Shaping an antibody Fv against DndE

How can one binding surface satisfy both charged side chains, which need polar partners when they lose water, and proline-rich loops, which offer mostly nonpolar rings and backbone carbonyls? This site on the bacterial DNA sulfur modification protein DndE presents both. All structures and binding effects here come from computation, not experiment.

Target sequence: MHPPVDRIKLSQAAKDQLIKLKRITKIATWNVLCRWALYRSLAKPSLPSPVPIPAESNLEMTWQVFGGPIADQLLIALKQRCHNDNHLGTDPDTLATQLRLHLHRGIGYLAGDPKMLKPLT

Starting Fv: VH: QVQLVQSGAEVKKPGASVKVSCKASGYTFYSPTMNWVRQAPRQGLEWMGMIGTYSDYARYAQKFKDRVTMTRDTSTSTVYMELSSLRSEDTAVYYCARSDFYGLVLLMAYWGQGTLVTVSS VL: DIVMTQTPLSLSVTPGQPASISCRSSESLLYGSSYSFLYWYLHKPGQPPQLLIYLASNRASGVPDRFSGSGSGTDFTLKISRVEAEDVGVYYCMQRLKTPYTFGGGTKVEIK

The predicted pose of the binder on its target:
Amino acid sequence: MHPPVDRIKLSQAAKDQLIKLKRITKIATWNVLCRWALYRSLAKPSLPSPVPIPAESNLEMTWQVFGGPIADQLLIALKQRCHNDNHLGTDPDTLATQLRLHLHRGIGYLAGDPKMLKPLT
Amino acid sequence: QVQLVQSGAEVKKPGASVKVSCKASGYTFYSPTMNWVRQAPRQGLEWMGMIGTYSDYARYAQKFKDRVTMTRDTSTSTVYMELSSLRSEDTAVYYCARSDFYGLVLLMAYWGQGTLVTVSS
Amino acid sequence: DIVMTQTPLSLSVTPGQPASISCRSSESLLYGSSYSFLYWYLHKPGQPPQLLIYLASNRASGVPDRFSGSGSGTDFTLKISRVEAEDVGVYYCMQRLKTPYTFGGGTKVEIK
Repeated sequence: MHPPVDRIKLSQAAKDQLIKLKRITKIATWNVLCRWALYRSLAKPSLPSPVPIPAESNLEMTWQVFGGPIADQLLIALKQRCHNDNHLGTDPDTLATQLRLHLHRGIGYLAGDPKMLKPLT
Repeated sequence: QVQLVQSGAEVKKPGASVKVSCKASGYTFYSPTMNWVRQAPRQGLEWMGMIGTYSDYARYAQKFKDRVTMTRDTSTSTVYMELSSLRSEDTAVYYCARSDFYGLVLLMAYWGQGTLVTVSS
Repeated sequence: DIVMTQTPLSLSVTPGQPASISCRSSESLLYGSSYSFLYWYLHKPGQPPQLLIYLASNRASGVPDRFSGSGSGTDFTLKISRVEAEDVGVYYCMQRLKTPYTFGGGTKVEIK
């Protein structure tokens, strides 16, 4: 499957939250935490607020690094969520924007309740 | 800065085809689609379609679906719009346009300089 | 296709006076309950179109605060509090809720 984005770039606020999460959860890699974050946000019924999110941090990864062995499953989940949100399409701009919104919202959710985090196994 | 540079003006006869190019340069890094919009003399803007820059996605307006093909060359950061079976009413300025970093939020924030296509017998 | 209807077709405005442009869509443009996929562009002579307003009411970067957008769902308004000579051109609303993305017919703004 073609990736929805070339790179995933994080805001500095999101990077700071991920640093905290690495310490608390002992999950060593950014991409595993980000995969959990995406799933947490996709599971939330509400739509994420459609606001610009800064990309000023030095934390970035390719789609392949982000998704790893489950990259296609993550993309399918994102496409399904965009389809089920009745006013969204699955065009590349929509997918890229929704991925960014859900990922950052999900990092905020995990940072607010890190005790419930379970590593993908 | 983001720049979109289009190929030069063309004069065509009815029934011919035209292929307009749009090359992205500068600091464009996060725009998953390229859109094409035209304006005929003394008329409004008309969206023709879009092509994914990193995916096989293409979507065309119904009016053009049987006559337009959009392609890309990722090695040169160039997209192409080909319109076949030209008619006099296809005389227009053709623009490529790209979303900003934020995609959905800042749709079609960057525009090429435009390409005049004149169809006359 | 979602039809976008703009009024008026043209405005002739004394410099410094306000201008108001209406846009109506044939379908609701709501994203969720709060945001509308409605955009305003200005096409000045000799230039490519310029994004002014995104999501009905947000000014794009570098757009003066004399421009404001309002409305939700199907009815939208672009206002210019004090028209200046540089504001001359054709204003378009555009929807991005579903393809094909469609523009209004345009409103030409001129200085008297």

Binder residues carry H: (heavy chain) or L: (light chain), and target residues have no prefix. Numbering runs sequentially along each chain rather than by an antibody scheme. Each step modifies the current lead, initially the starting Fv, and is compared with it.

1. Does H:p.Leu104Asn favour or disfavour binding? It is predicted to favour binding and is carried forward. In CDR-H3, the leucine lies against Thr97 and hydrogen-bonds to it through its backbone. Asparagine instead meets Val51 and Pro52 and hydrogen-bonds to the Val51 backbone, suggesting that a small amide suits this loop's exposed main chain. Elsewhere, L:Tyr101 gains a hydrogen bond to Asp93, while H:Tyr102 eases off Ile53.

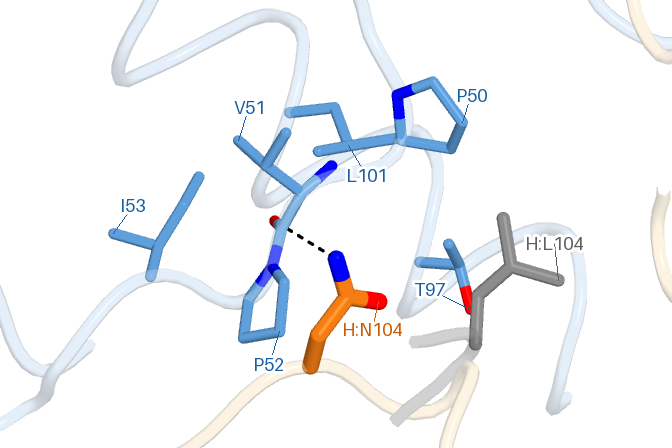
H:p.Leu104Asn near Val51, Pro52 and Thr97, with the old binder laid onto the new pose (old side chain gray, new orange, target residues blue). The close-ups each come from a single predicted structure, whose polar contacts are dashed; the text follows the consensus of the predictions, so the two can differ.

2. What's the verdict on H:p.Thr33Arg? Unfavourable, with much weaker predicted binding. This CDR-H1 threonine fits against Pro92 and Asp93 and hydrogen-bonds to the latter. The variant has no reliable pose, but arginine may simply be too long here, despite the nearby negative charge.

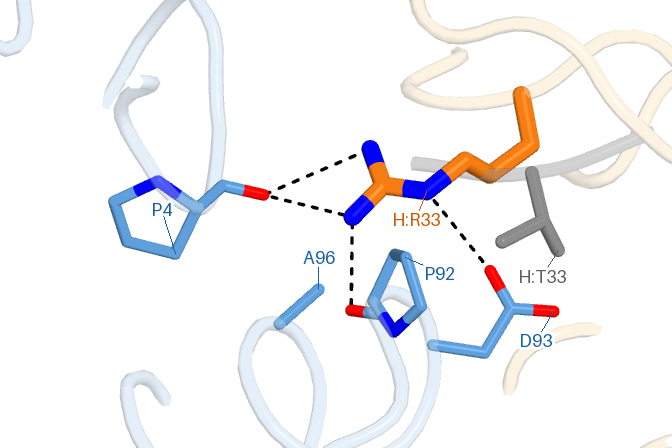
H:p.Thr33Arg with Pro92, Asp93 and Ala96.

3. Does H:p.Gly103Trp/L:p.Tyr31Trp improve, impair or maintain binding? It likely impairs it severely. H:Gly103 only grazes Ile53 and Arg100, whereas L:Tyr31 in CDR-L1 rests on Leu47, Pro50 and Leu88 and hydrogen-bonds to Gln98 and the Pro48 backbone. Either bulky indole could crowd the interface, but the variant's placement is uncertain and neither change is tested alone.

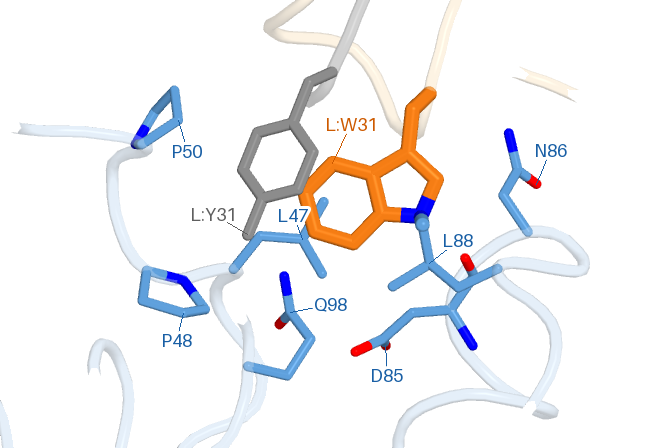
L:p.Tyr31Trp among Leu47, Pro50, Leu88 and Gln98.

4. In which direction does H:p.Tyr102Glu/L:p.Tyr31Thr push binding? Steeply downward, by prediction, with no dependable pose. H:Tyr102 merely brushes Ile53 in the current lead, but L:Tyr31 uses both ring and hydroxyl, and threonine probably cannot reach the same partners. The new negative charge may also contribute.

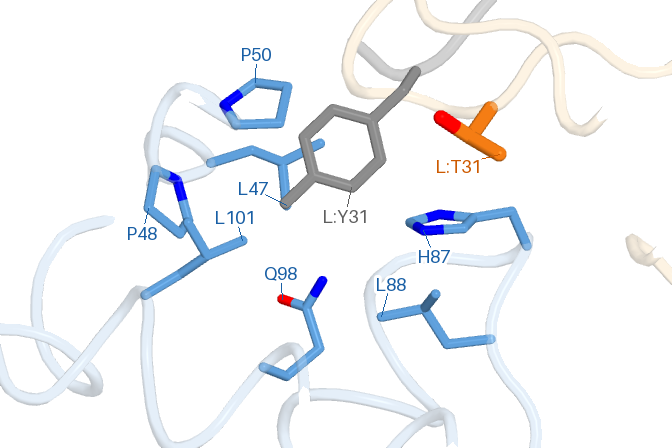
L:p.Tyr31Thr with Pro48, Pro50, Leu88 and Gln98.

5. Would you expect L:p.Tyr35Asn/L:p.Arg96Ser to help the binder engage DndE? No, it should greatly hinder engagement. L:Tyr35 covers Ser49 and Pro50, and L:Arg96 in CDR-L3 forms a salt bridge with Asp93. Removing the ring, the charge or both could explain the loss, though the variant cannot be placed with confidence.

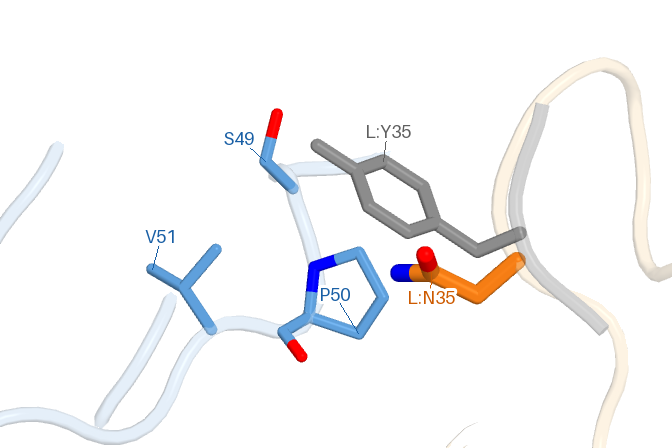
L:p.Tyr35Asn beside Ser49 and Pro50, with the variant laid onto the earlier pose.

6. Were the binder to carry L:p.Gly32Trp, how would it fare? Likely worse than the current lead. The CDR-L1 glycine hardly reaches Leu47, while tryptophan packs against it, and H:Met50 gains contact with Asp91. These added contacts do not explain the decline; perhaps the loop needs glycine's flexibility.

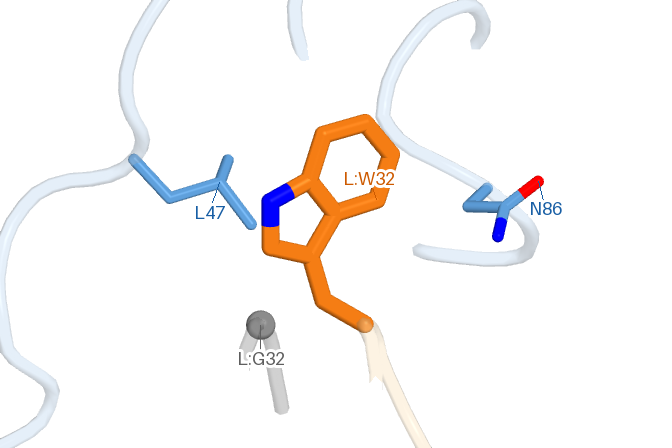
L:p.Gly32Trp near Leu47 and Asn86.

7. Does H:p.Tyr54Phe favour or disfavour binding? In the model it does neither, so the current lead stays. This CDR-H2 position keeps its backbone hydrogen bond to His2 and its contact with Asp6, while losing Val5. The hydroxyl appears dispensable in this pose.

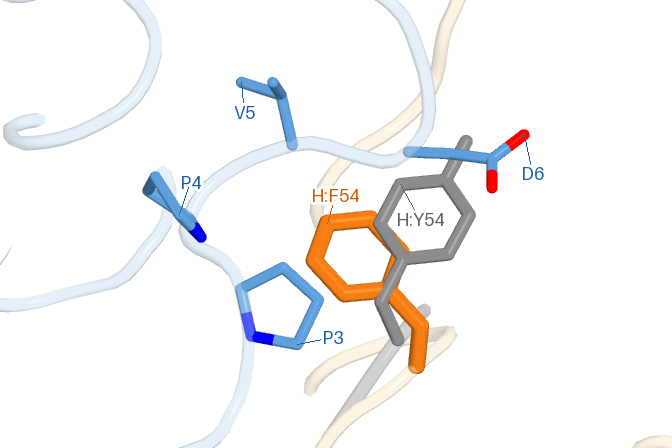
H:p.Tyr54Phe beside Pro4, Val5 and Asp6.

8. What's the verdict on L:p.Lys98Gln? Neutral: predicted binding is about the same, and the change is not kept. The CDR-L3 lysine skims His87, and glutamine finds no lasting partner. The pose shifts, bringing H:Leu107 onto Asp93 and L:Phe37 onto Leu88, while L:Arg96 and L:Tyr101 lose their bonds to Asp93 and H:Tyr54 leaves Val5. Gains and losses may cancel.

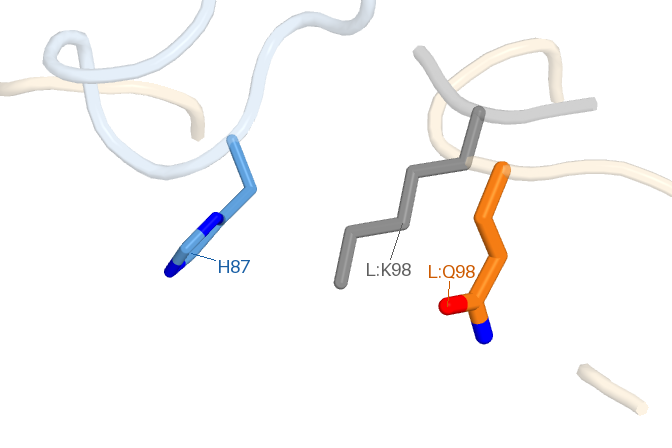
L:p.Lys98Gln near His87.

9. Does H:p.Val105Pro/L:p.Phe37Tyr improve, impair or maintain binding? It likely improves it, and both changes are kept. H:Val105 has no steady contact, but proline settles on Thr97 and may stiffen CDR-H3. L:Phe37 lies on Pro50, whereas its replacement only grazes Leu88. H:Tyr30 now meets Asp6, H:Asn104 hydrogen-bonds to Arg100, and L:Arg96 switches its salt bridge to Asp91 from Asp93, which also loses L:Tyr101. Neither change can be credited alone.

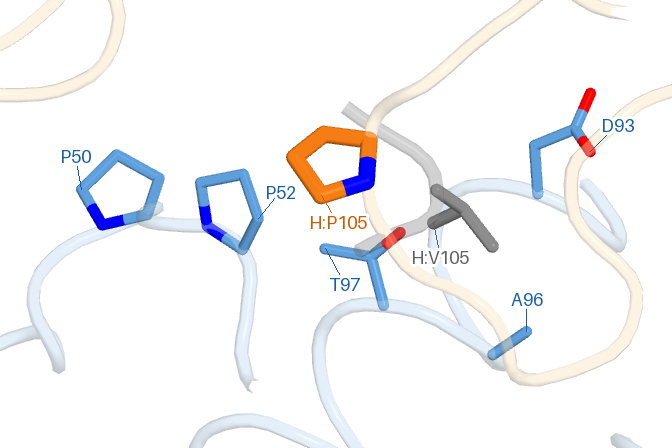
H:p.Val105Pro with Pro50, Pro52 and Thr97.

10. In which direction does H:p.Leu106Ile/L:p.Tyr101Arg push binding? Upward, as computed, giving a new lead. Isoleucine reaches Pro52, where leucine has no stable contact. In CDR-L3, a tyrosine that scarcely meets Asp91 becomes an arginine salt-bridged to Asp91 and Asp93. H:Asn104, H:Leu107 and L:Leu97 gain packing on Ile53, Asp93 and His87 respectively, while H:Pro32 leaves Asp93. Charge pairing is a plausible cause, but better packing may share in it.

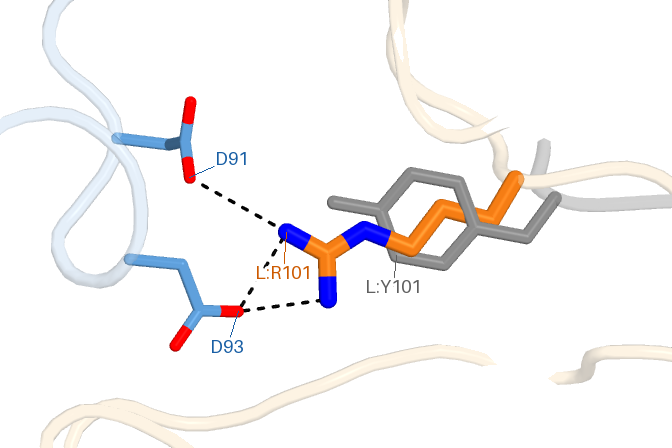
L:p.Tyr101Arg with Asp91 and Asp93.

11. Would you expect H:p.Tyr102Lys to help engagement? No, it should hinder it badly. The tyrosine now lies against Lys9, Ala55 and Arg100 and hydrogen-bonds to Glu60. Lysine only brushes Ile53, Ala55 and Arg100, and H:Tyr54 loses its hydrogen bonds to Pro4 and Val5. The loss of the ring is probably compounded by placing a cation near Lys9 and Arg100.

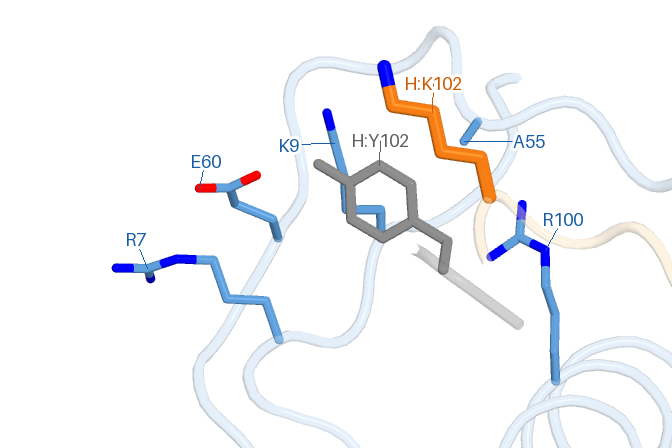
H:p.Tyr102Lys among Lys9, Ala55, Glu60 and Arg100.

12. Were the binder to carry H:p.Tyr102Glu, how would it fare? Likely worse than the current lead. Glutamate trades the tyrosine's partners for Val5 and a hydrogen bond to the Asp6 backbone. L:Tyr37 gains Pro50, but hydrogen bonds from H:Tyr54 to Val5, H:Ser99 to Asp93 and H:Gly103 to Thr97 disappear. Negative charge seems less harmful here than positive, yet neither replaces tyrosine.

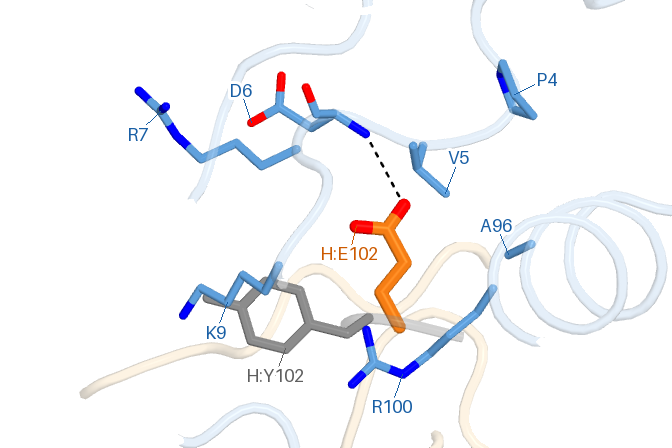
H:p.Tyr102Glu with Val5, Asp6, Lys9 and Arg100.

13. Does H:p.Tyr102Glu/L:p.Leu97Asn favour or disfavour binding? It is predicted to disfavour binding. Glutamate again moves to Val5, asparagine loosens the leucine's contact with His87, and H:Asn104 lets go of Pro52 and Ile53. The light-chain change evidently does not rescue the glutamate.

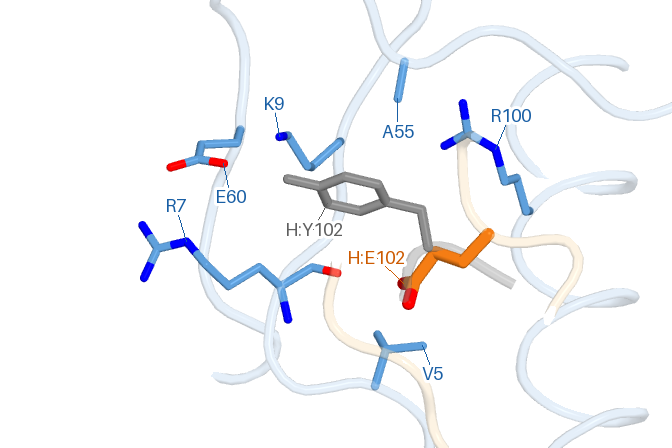
H:p.Tyr102Glu with Val5, Lys9, Glu60 and Arg100.

14. What's the verdict on L:p.Leu55Trp? Unfavourable, with far weaker modelled binding. The CDR-L2 leucine sits on Pro50, and tryptophan keeps that contact while adding Val51. The contacts leave the drop unexplained, although a large ring may be hard to accommodate here.

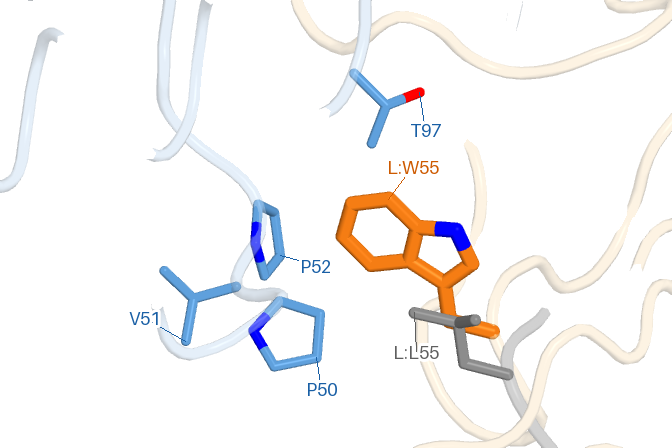
L:p.Leu55Trp beside Pro50, Val51 and Pro52.

15. Does H:p.Asn104Thr/L:p.Arg96Lys improve, impair or maintain binding? It likely impairs it sharply. H:Asn104 nestles against Pro52 and Ile53, hydrogen-bonding to the Ile53 backbone and Arg100. Threonine makes only glancing contact with Thr97 and Arg100, and H:Pro105 loses Thr97. Lysine preserves the arginine's hydrogen bond to Thr94, so the missing amide is the likelier cause, though it is not isolated.

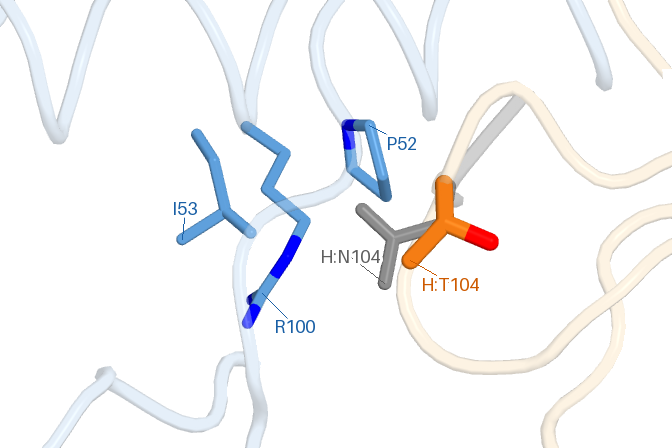
H:p.Asn104Thr with Pro52, Ile53 and Arg100.

16. In which direction does H:p.Tyr54Asp push binding? Upward in the prediction, and the change is kept. Tyrosine lies along Pro3, Pro4 and Val5, hydrogen-bonding to the backbone there. Aspartate gives that up, retains the backbone bond to His2 and packs against that residue. H:Thr53 gains a hydrogen bond to His2, while H:Ser55 leaves it and L:Leu97 leaves His87. A short acidic side chain may seat CDR-H2 better around His2.

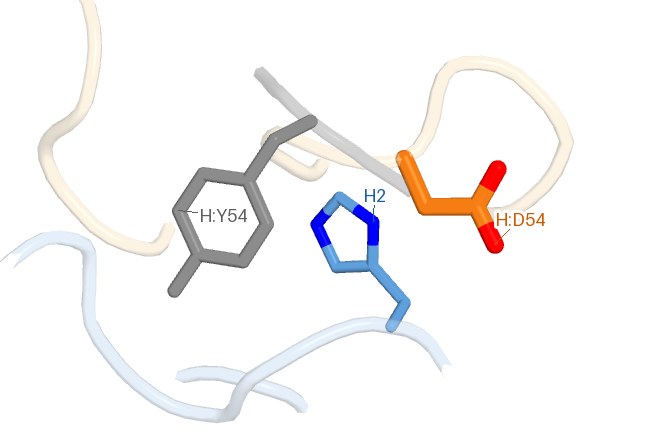
H:p.Tyr54Asp beside His2, with the old binder laid onto the new pose.

17. Would you expect H:p.Leu107Asp/L:p.Arg96Gln to help engagement? No, it should strongly hinder it. H:Leu107 rests on Asp93, and L:Arg96 pairs with Asp91 and hydrogen-bonds to Thr94. No trustworthy pose emerges, but adding a carboxylate while removing a cation plausibly makes this acidic patch repel the binder.

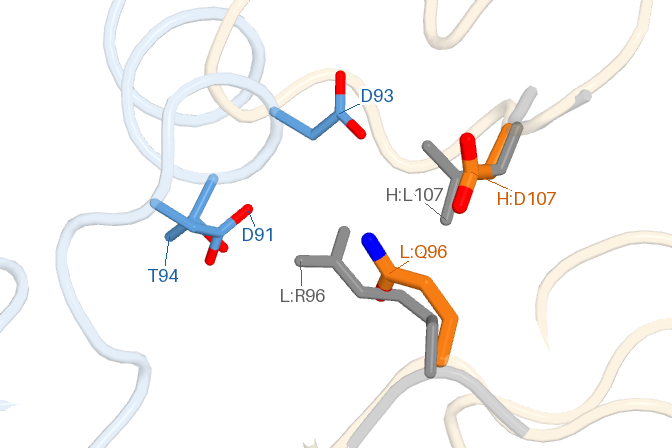
H:p.Leu107Asp/L:p.Arg96Gln near Asp91, Asp93 and Thr94, with the variant laid onto the earlier pose.

The best design is that of step 16, which also carries the changes from steps 1, 9 and 10. It is predicted to bind far better than the starting Fv, with a confidently modelled interface.

Final Fv: VH: QVQLVQSGAEVKKPGASVKVSCKASGYTFYSPTMNWVRQAPRQGLEWMGMIGTDSDYARYAQKFKDRVTMTRDTSTSTVYMELSSLRSEDTAVYYCARSDFYGNPILMAYWGQGTLVTVSS VL: DIVMTQTPLSLSVTPGQPASISCRSSESLLYGSSYSYLYWYLHKPGQPPQLLIYLASNRASGVPDRFSGSGSGTDFTLKISRVEAEDVGVYYCMQRLKTPRTFGGGTKVEIK

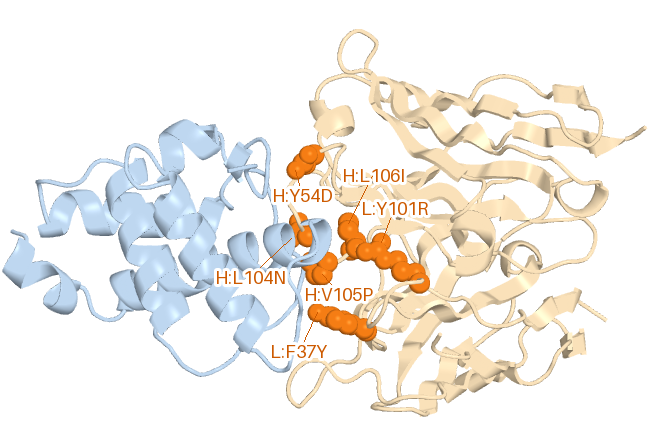
The final complex, with DndE pale blue, the binder pale orange and side chains that differ from the start as orange spheres.

The predictions favour meeting Asp91 and Asp93 with positive charge from L:Arg96 and L:Arg101, supported by small hydroxyl side chains at H:Thr33 and H:Ser99. Along Pro50 to Ile53, they favour the amide of H:Asn104 and compact nonpolar packing from H:Pro105 and L:Leu55, with L:Tyr35 on Pro50 and L:Tyr31 on Leu88. They also prefer the ring and hydroxyl of H:Tyr102 among Lys9, Glu60 and Arg100, and the short H:Asp54 at His2.

They argue against arginine in place of H:Thr33, either charge in place of H:Tyr102, and tryptophan in place of L:Gly32 or L:Leu55. With less certainty, since those changes come in pairs, they also discourage replacing L:Tyr31 or L:Tyr35, enlarging H:Gly103, or making the binder more acidic opposite Asp91 and Asp93.